# Mutating a minibinder against Bacillus IscA

The target is the Fe-S cluster assembly iron-binding protein IscA from Bacillus.

Target sequence: MFTITNAAQEVLERAIKQEQQNEDEKLYVRLAIGISSCTPQLLTLSLEEKPIRGDQVYPFDHIDILIHEDEFKYFHHKQLDYIRDALGEARFQLIKL

Starting binder: QQQEEEEEEIEEVRRFIRRTFKINLEFLNGGNPEYFIEILFQIFREYLTRRFPKLSPETMAIFLKLFKRELREFLKRRQQ

Backbone model:
Amino acid sequence: MFTITNAAQEVLERAIKQEQQNEDEKLYVRLAIGISSCTPQLLTLSLEEKPIRGDQVYPFDHIDILIHEDEFKYFHHKQLDYIRDALGEARFQLIKL
Amino acid sequence: QQQEEEEEEIEEVRRFIRRTFKINLEFLNGGNPEYFIEILFQIFREYLTRRFPKLSPETMAIFLKLFKRELREFLKRRQQ
């Protein structure tokens, strides 16, 4: 089960509106996990024009999110939120449900 | 017709690169610029693999050149 807060949706919706070429262009938000030898499991975002084979589409009120099947385990029982981190900066974070 | 399809793919990839740089910098703190660039490149390679599973070495070189060009332009805009 994967969810998203209203705060995160509003920010992503604004990002889509800034990047879409016109109001009729459909953009999806892909969530993925970047993996490096120094920093494990870093959340990454991209705006994509279409799903690909293996994507699960998660429709929410204002945006559609893509998560590839190979990465479902990272998002299971998680919620995407837009909240302040320890340094006071607002950032997207995955919160364990 | 083939040229039009190639130009459309190049533009699709360019849009992906620009959108990816902007959204990740704006909403995901990279901290270390070199580390941030490594993450952007990882996202790009994964995108290409998914979007173009049978990409020729020649076309890959074109897309890598495009990524480097967009990165240089993106970094220039941040210096002002």
């Amino acid at each position: 089960m994967f969810t998203i807060t209203n705060a995160a949706q509003e920010v992503l919706e604004r990002a889509i509106k800034q990047e879409q070429q016109n109001e009729d262009e459909k953009l999806y938000v892909r969530l993925a996990i970047g993996i490096s030898s120094c920093t494990p499991q870093l959340l990454t975002l991209s705006l994509e024009e279409k799903p690909i084979r293996g994507d699960q589409v998660y429709p929410f009120d204002h945006i559609d999110i893509l998560i590839h099947e190979d990465e479902f385990k990272y998002f299971h029982h998680k919620q995407l939120d837009y909240i302040r981190d320890a340094l006071g900066e607002a950032r997207f974070q995955l919160i364990k449900l | 017709q083939q040229q039009e399809e190639e130009e459309e793919e190049i533009e699709e990839v360019r849009r992906f690169i620009r959108r990816t740089f902007k959204i990740n910098l704006e909403f995901l703190n990279g901290g270390n610029p070199e580390y941030f660039i490594e993450i952007l490149f990882q996202i790009f390679r994964e995108y290409l693999t998914r979007r173009f599973p049978k990409l020729s070495p020649e076309t890959m070189a074109i897309f890598l050149k495009l990524f480097k060009r967009e990165l240089r332009e993106f970094l220039k805009r941040r210096q002002q």

All structures and binding outcomes here are computed predictions, and none has been measured.

1. The starting binder is the first template, the design to beat. In it, I23 rests on target L45 and L47, I43 on target T44, and Y47 grazes target E48. What would you expect I23L, I43Q and Y47R to do to binding? Result: They probably weaken it. Q43 hydrogen-bonds to T44, and R47 pairs with E48 but sits near the target's positive R30. Binder R15 loses its salt bridge and F16 its packing, which may outweigh the gains.

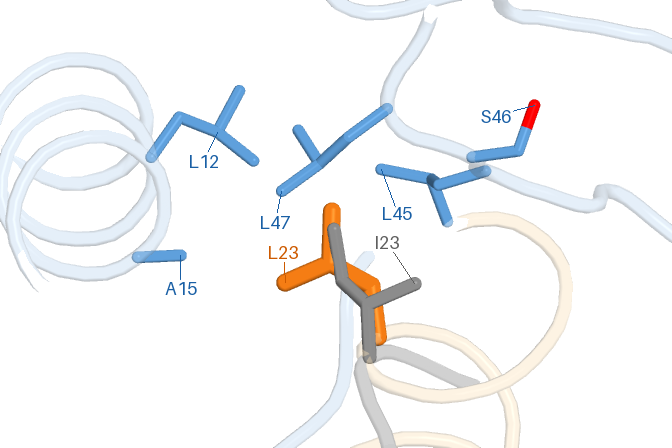
I23L near target L12, L45 and L47, with the old side chain gray, the new one orange and target residues blue. Here and below, any dashes link polar atoms that lie close in one sampled model; the discussion ignores those that don't recur across predictions.

2. Binder F16 lies against target S46 and E48, and Y35 against target T39 and L42. Do F16H and Y35F damage the interface? Result: No, predicted binding likely holds, and the template stays. H16 makes only glancing contact, while F35 keeps both partners, suggesting that the tyrosine hydroxyl is dispensable.

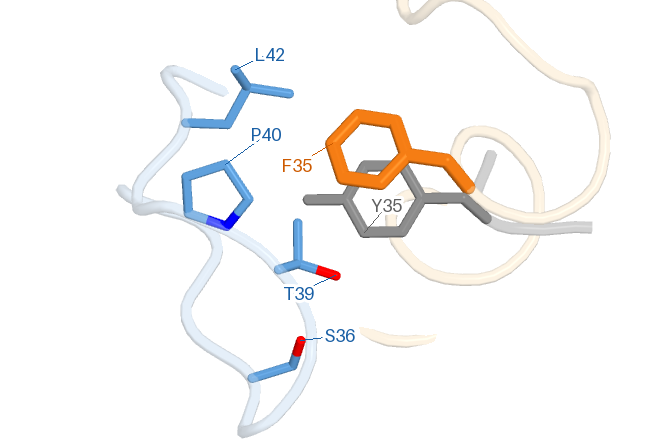
Y35F beside target S36, T39, P40 and L42.

3. Binder T20 brushes target L45 and S46, K22 forms a salt bridge with target E19, and Y35 meets target T39 and L42. How does a candidate with T20Y, K22I and Y35F stack up against the template? Result: Far behind in predicted binding. Y20 settles on S46, F35 keeps only T39, and I22 touches E19 without pairing with its charge. The lost bridge or the added bulk at 20 could be responsible.

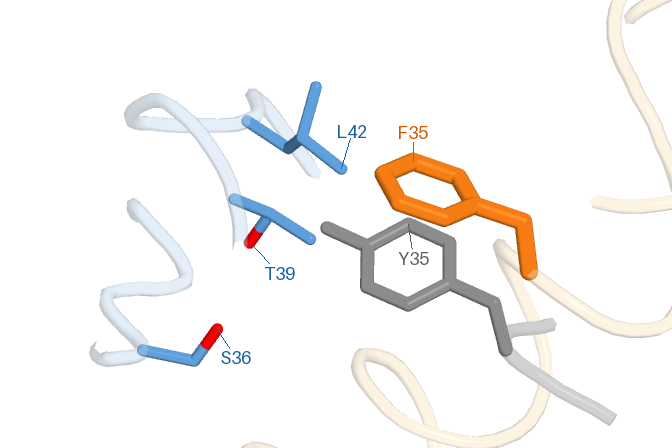
Y35F with target S36, T39 and L42.

4. Binder R15 touches target Q21 and pairs with target E49, while Y47 skims target E48. Do R15K and Y47L undermine what the template does well? Result: Yes, severely, in the prediction. No reliable bound arrangement emerges, so there are no new contacts to explain the drop.

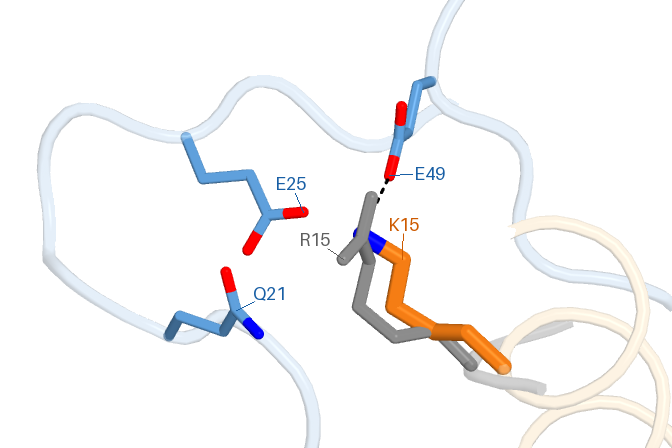
R15K and target Q21, E25 and E49.

5. Binder F27 nestles against target V11, Y82 and F92, L28 covers target L43 through L45, and R51 lies against the similarly charged target K50. Which is predicted to bind more strongly, the template or a candidate with F27P, L28M and R51M? Result: The template, by a wide computed margin. M51 still touches K50, but P27 only grazes target A90 and M28 finds no lasting partner. Stripping two neighboring hydrophobic contacts is the likely cost.

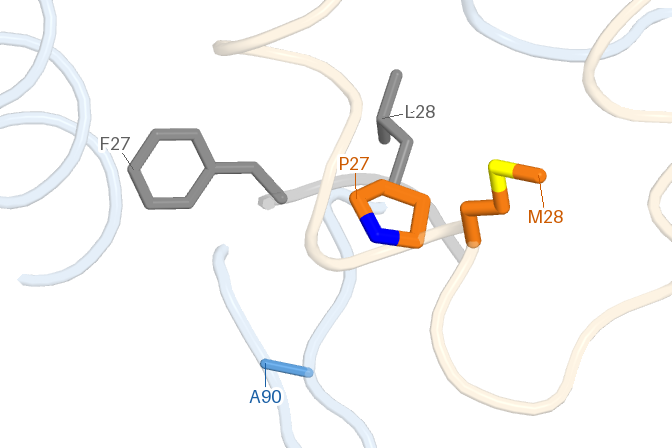
F27P and L28M near target A90, with the old binder overlaid on the new pose.

6. Binder R19 bridges target E25 and E49, hydrogen-bonds to the E19 backbone and lies along E19, L27 and L47. Binder F27 meets target V11, Y82 and F92, and Q42 skims target I33 through I35. Can a candidate with R19Y, F27W and Q42W be expected to out-bind the template? Result: No, it is predicted to fall far short. Both tryptophans find packing, though W27 leaves V11. Y19 keeps its packing and hydrogen-bonds to E25, but a neutral ring cannot replace two salt bridges, which may explain the decline.

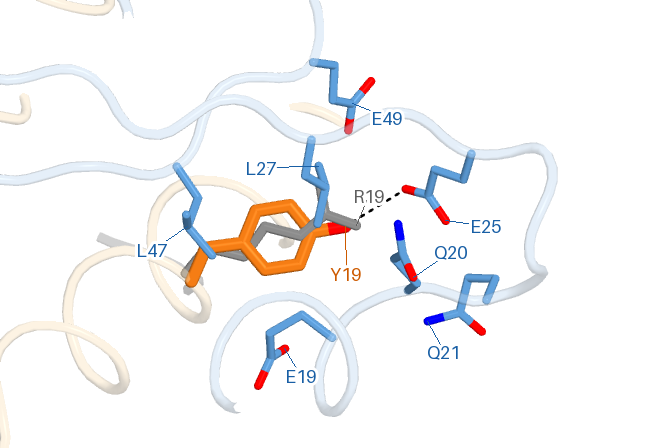
R19Y among target E19, E25, L27, L47 and E49.

7. Binder R19 pairs with target E25 and E49, and K22 with target E19. What effect on binding would you expect from R19I and K22R? Result: Probably a large weakening. R22 preserves its bridge, while I19 only rests on target E19 and L47. Binder R15 picks up E25, apparently too little to compensate. This acidic patch again seems to need a positive charge at 19.

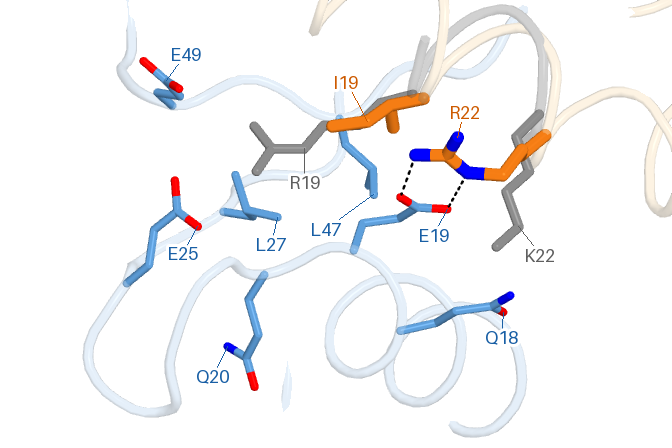
R19I and K22R near target E19, E25, L47 and E49.

8. Binder K22 faces an opposite charge in target E19, and R51 a like charge in target K50. Do K22L and R51E damage the interface? Result: Yes, binding is predicted to suffer. Neither new residue holds a contact, so the charge reversal at 51 yields no salt bridge. The binder shifts and its R15 loses target E49. Binder R18 takes over E19, but seemingly does not make up for the losses.

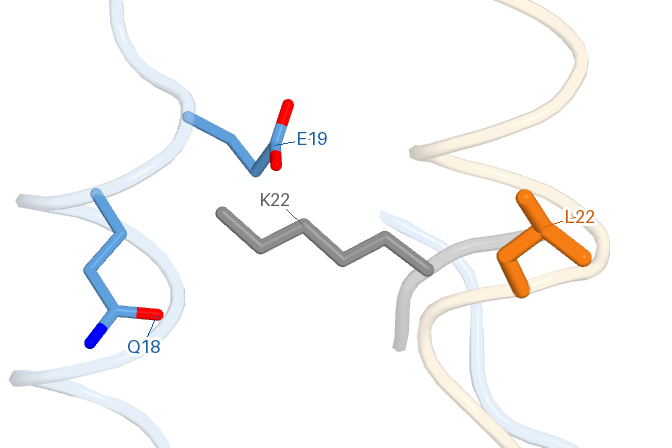
K22L beside target Q18 and E19.

9. Binder I23 sits on target L45 and L47, F27 on target V11, Y82 and F92, and R51 on target K50. How does a candidate with I23L, F27H and R51T compare with the template? Result: It trails in predicted binding. L23 adds target S46, H27 keeps the ring's partners and hydrogen-bonds to Y82 and the F92 backbone, and T51 loses contact. The contacts offer no clear explanation, though histidine may be too polar for this site.

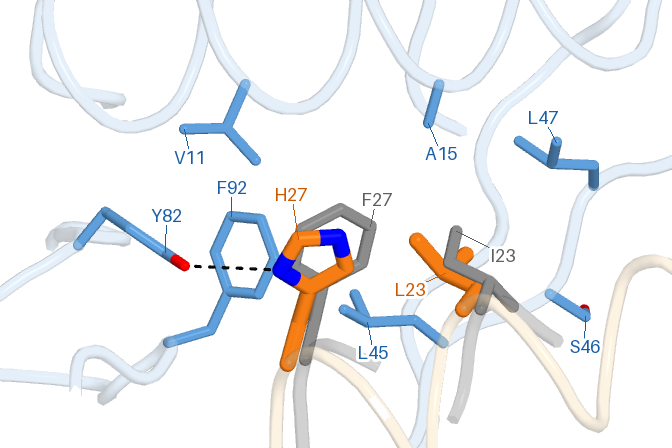
F27H and I23L with target V11, L45, L47, Y82 and F92.

10. Binder E12 sits near the likewise negative target E49, K22 pairs with target E19, and N29 brushes target E89 and R91. Do E12K, K22T and N29T undercut the template's strengths? Result: Yes, predicted binding drops sharply. K12 finds no steady partner, T29 grazes E89, and T22 trades the salt bridge for a hydrogen bond. Removing a repulsion apparently cannot offset that trade and the separation of binder F27 from target V11.

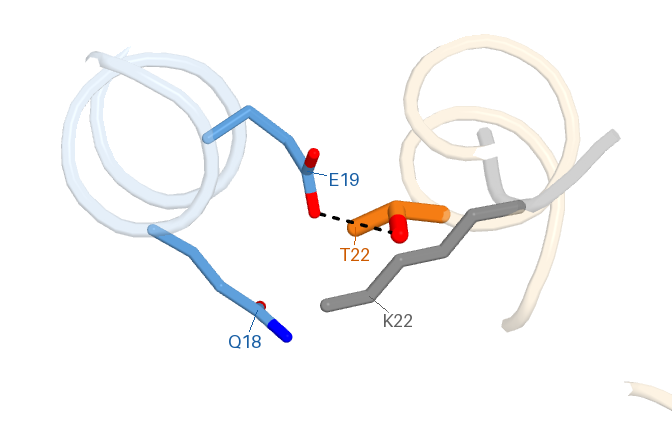
K22T next to target Q18 and E19.

11. Binder R15 contacts target Q21 and E49, and N29 lightly touches target E89 and R91. Which has the stronger predicted binding, a candidate with R15K and N29T or the template? Result: The template is modelled as much stronger. K15 keeps the E49 bridge but loses Q21, and T29 drifts out of contact. Arginine's broad, flat tip may matter beyond its charge, although neither R15K candidate tests that mutation alone.

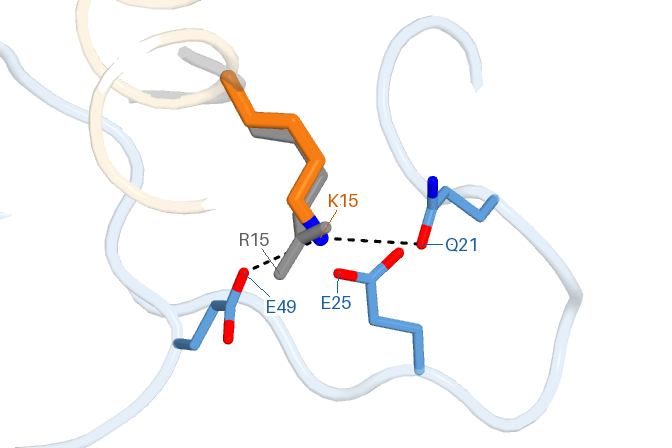
R15K near target Q21, E25 and E49.

12. Binder N24 hydrogen-bonds to the backbone of target L45, while I39 and I43 rest on target L42 and T44, respectively. Can N24H, I39Y and I43T together beat the template? Result: No, predicted binding is far weaker. Y39 still meets L42, but H24 loses the hydrogen bond and T43 hardly reaches the target. The grip along this target strand probably loosens.

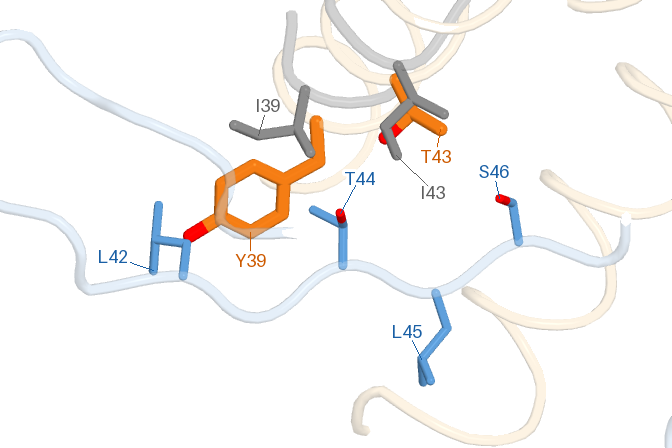
I39Y and I43T along target L42, T44, L45 and S46.

13. Binder L28, in the loop between the helices, covers target L43 through L45, and Y35 meets target T39 and L42. What would you expect L28N and Y35F to do to binding? Result: They probably strengthen it, and this candidate becomes the template. N28 touches L42 and hydrogen-bonds to the L43 backbone, F35 adds target S36 and C38, and binder F27 gains L45. An amide may suit the strand's exposed backbone, though L28N is not tested alone.

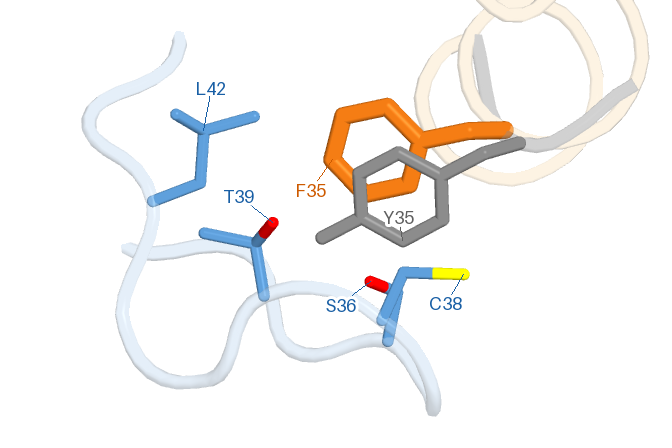
Y35F among target S36, C38, T39 and L42.

14. Binder I23 rests on target L45 and L47, and I43 on target T44. Binder R50 touches target I52 and H68, near the positive R30. Do I23F, I43T and R50Q damage the interface? Result: Yes, computed binding suffers badly. Q50 hydrogen-bonds to R30, T43 retains T44, and F23 reaches target L12, A15 and F92 but leaves L47. Binder N24 loses its bond to the L45 backbone, so the larger ring may be displacing its neighbors.

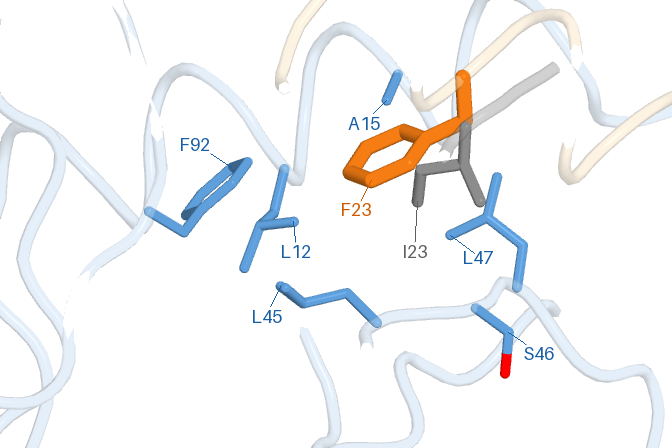
I23F with target L12, A15, L45, L47 and F92.

15. Binder F16 lies on target S46 and E48, and Y47 just reaches E48. How does a candidate with F16H and Y47R measure up to the template? Result: It is predicted to lag behind. H16 hydrogen-bonds to the target's L47 backbone, and R47 to T44 and the I33 backbone. However, the binder shifts, and its R19, F27 and F35 each lose a packing partner. Since F16H was tolerated in candidate 2, Y47R is the likelier cause.

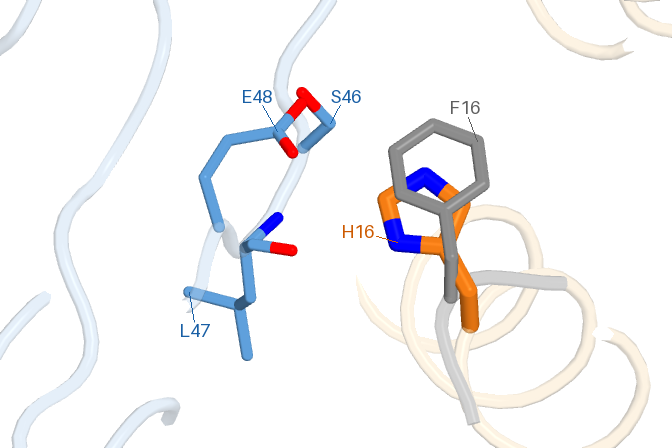
F16H beside target S46, L47 and E48.

16. Binder E11 has no steady partner, F16 lies on target S46 and E48, and F27 meets target V11, L45, Y82 and F92. Do E11P, F16L and F27Y undermine what the template does well? Result: No, they are predicted to build on it, and all are kept. P11 stays off the target and L16 retains E48. Y27 rests on V11 and A15, hydrogen-bonds to target Q18 and, through its backbone, to Y82. Binder N28 switches its hydrogen bond from the L43 backbone to that of F92. This polar network may explain the gain, but no mutation is isolated.

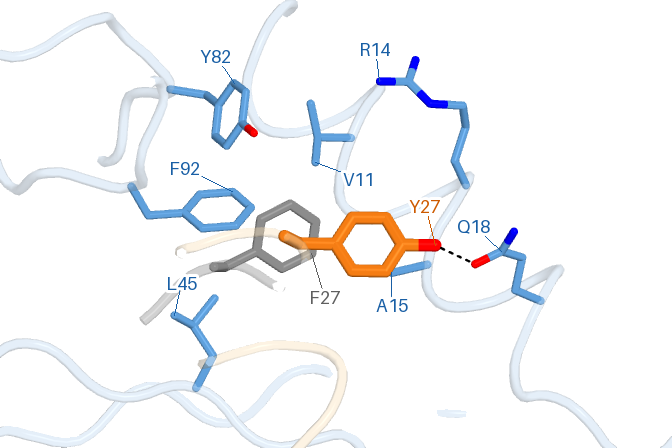
F27Y among target V11, A15, Q18, Y82 and F92.

Candidate 16 is the best overall, predicted to bind far better than the start, with a confidently modelled interface. It carries E11P, F16L, F27Y, L28N and Y35F.

Final binder: QQQEEEEEEIPEVRRLIRRTFKINLEYNNGGNPEFFIEILFQIFREYLTRRFPKLSPETMAIFLKLFKRELREFLKRRQQ

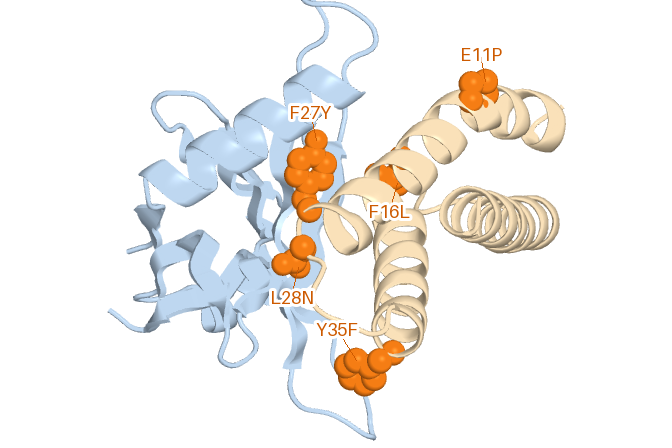
The final complex, with the target pale blue, the binder pale orange and the mutated side chains as orange spheres.

The predictions favor positive side chains on the binder's first helix, facing the target's E19, E25 and E49: arginine at 15 and 19, and lysine at 22. Beside them, they favor isoleucine at 23 against target L45 and L47, and asparagine at 24 for the L45 backbone. Position 27 suits phenylalanine or tyrosine against target V11, and asparagine at 28 offers another bond to the target's backbone. On the second helix, F35, I39 and I43 provide hydrophobic cover for the target stretch from A32 to L42. Position 16 is more forgiving.

Because the mutations come in groups, the warnings are inferences. The predictions argue against removing the first helix's positive charges, swapping R15 for lysine, replacing I23, putting proline at 27, making 43 polar or placing arginine at 47. New contacts seldom seem to pay when established ones are lost.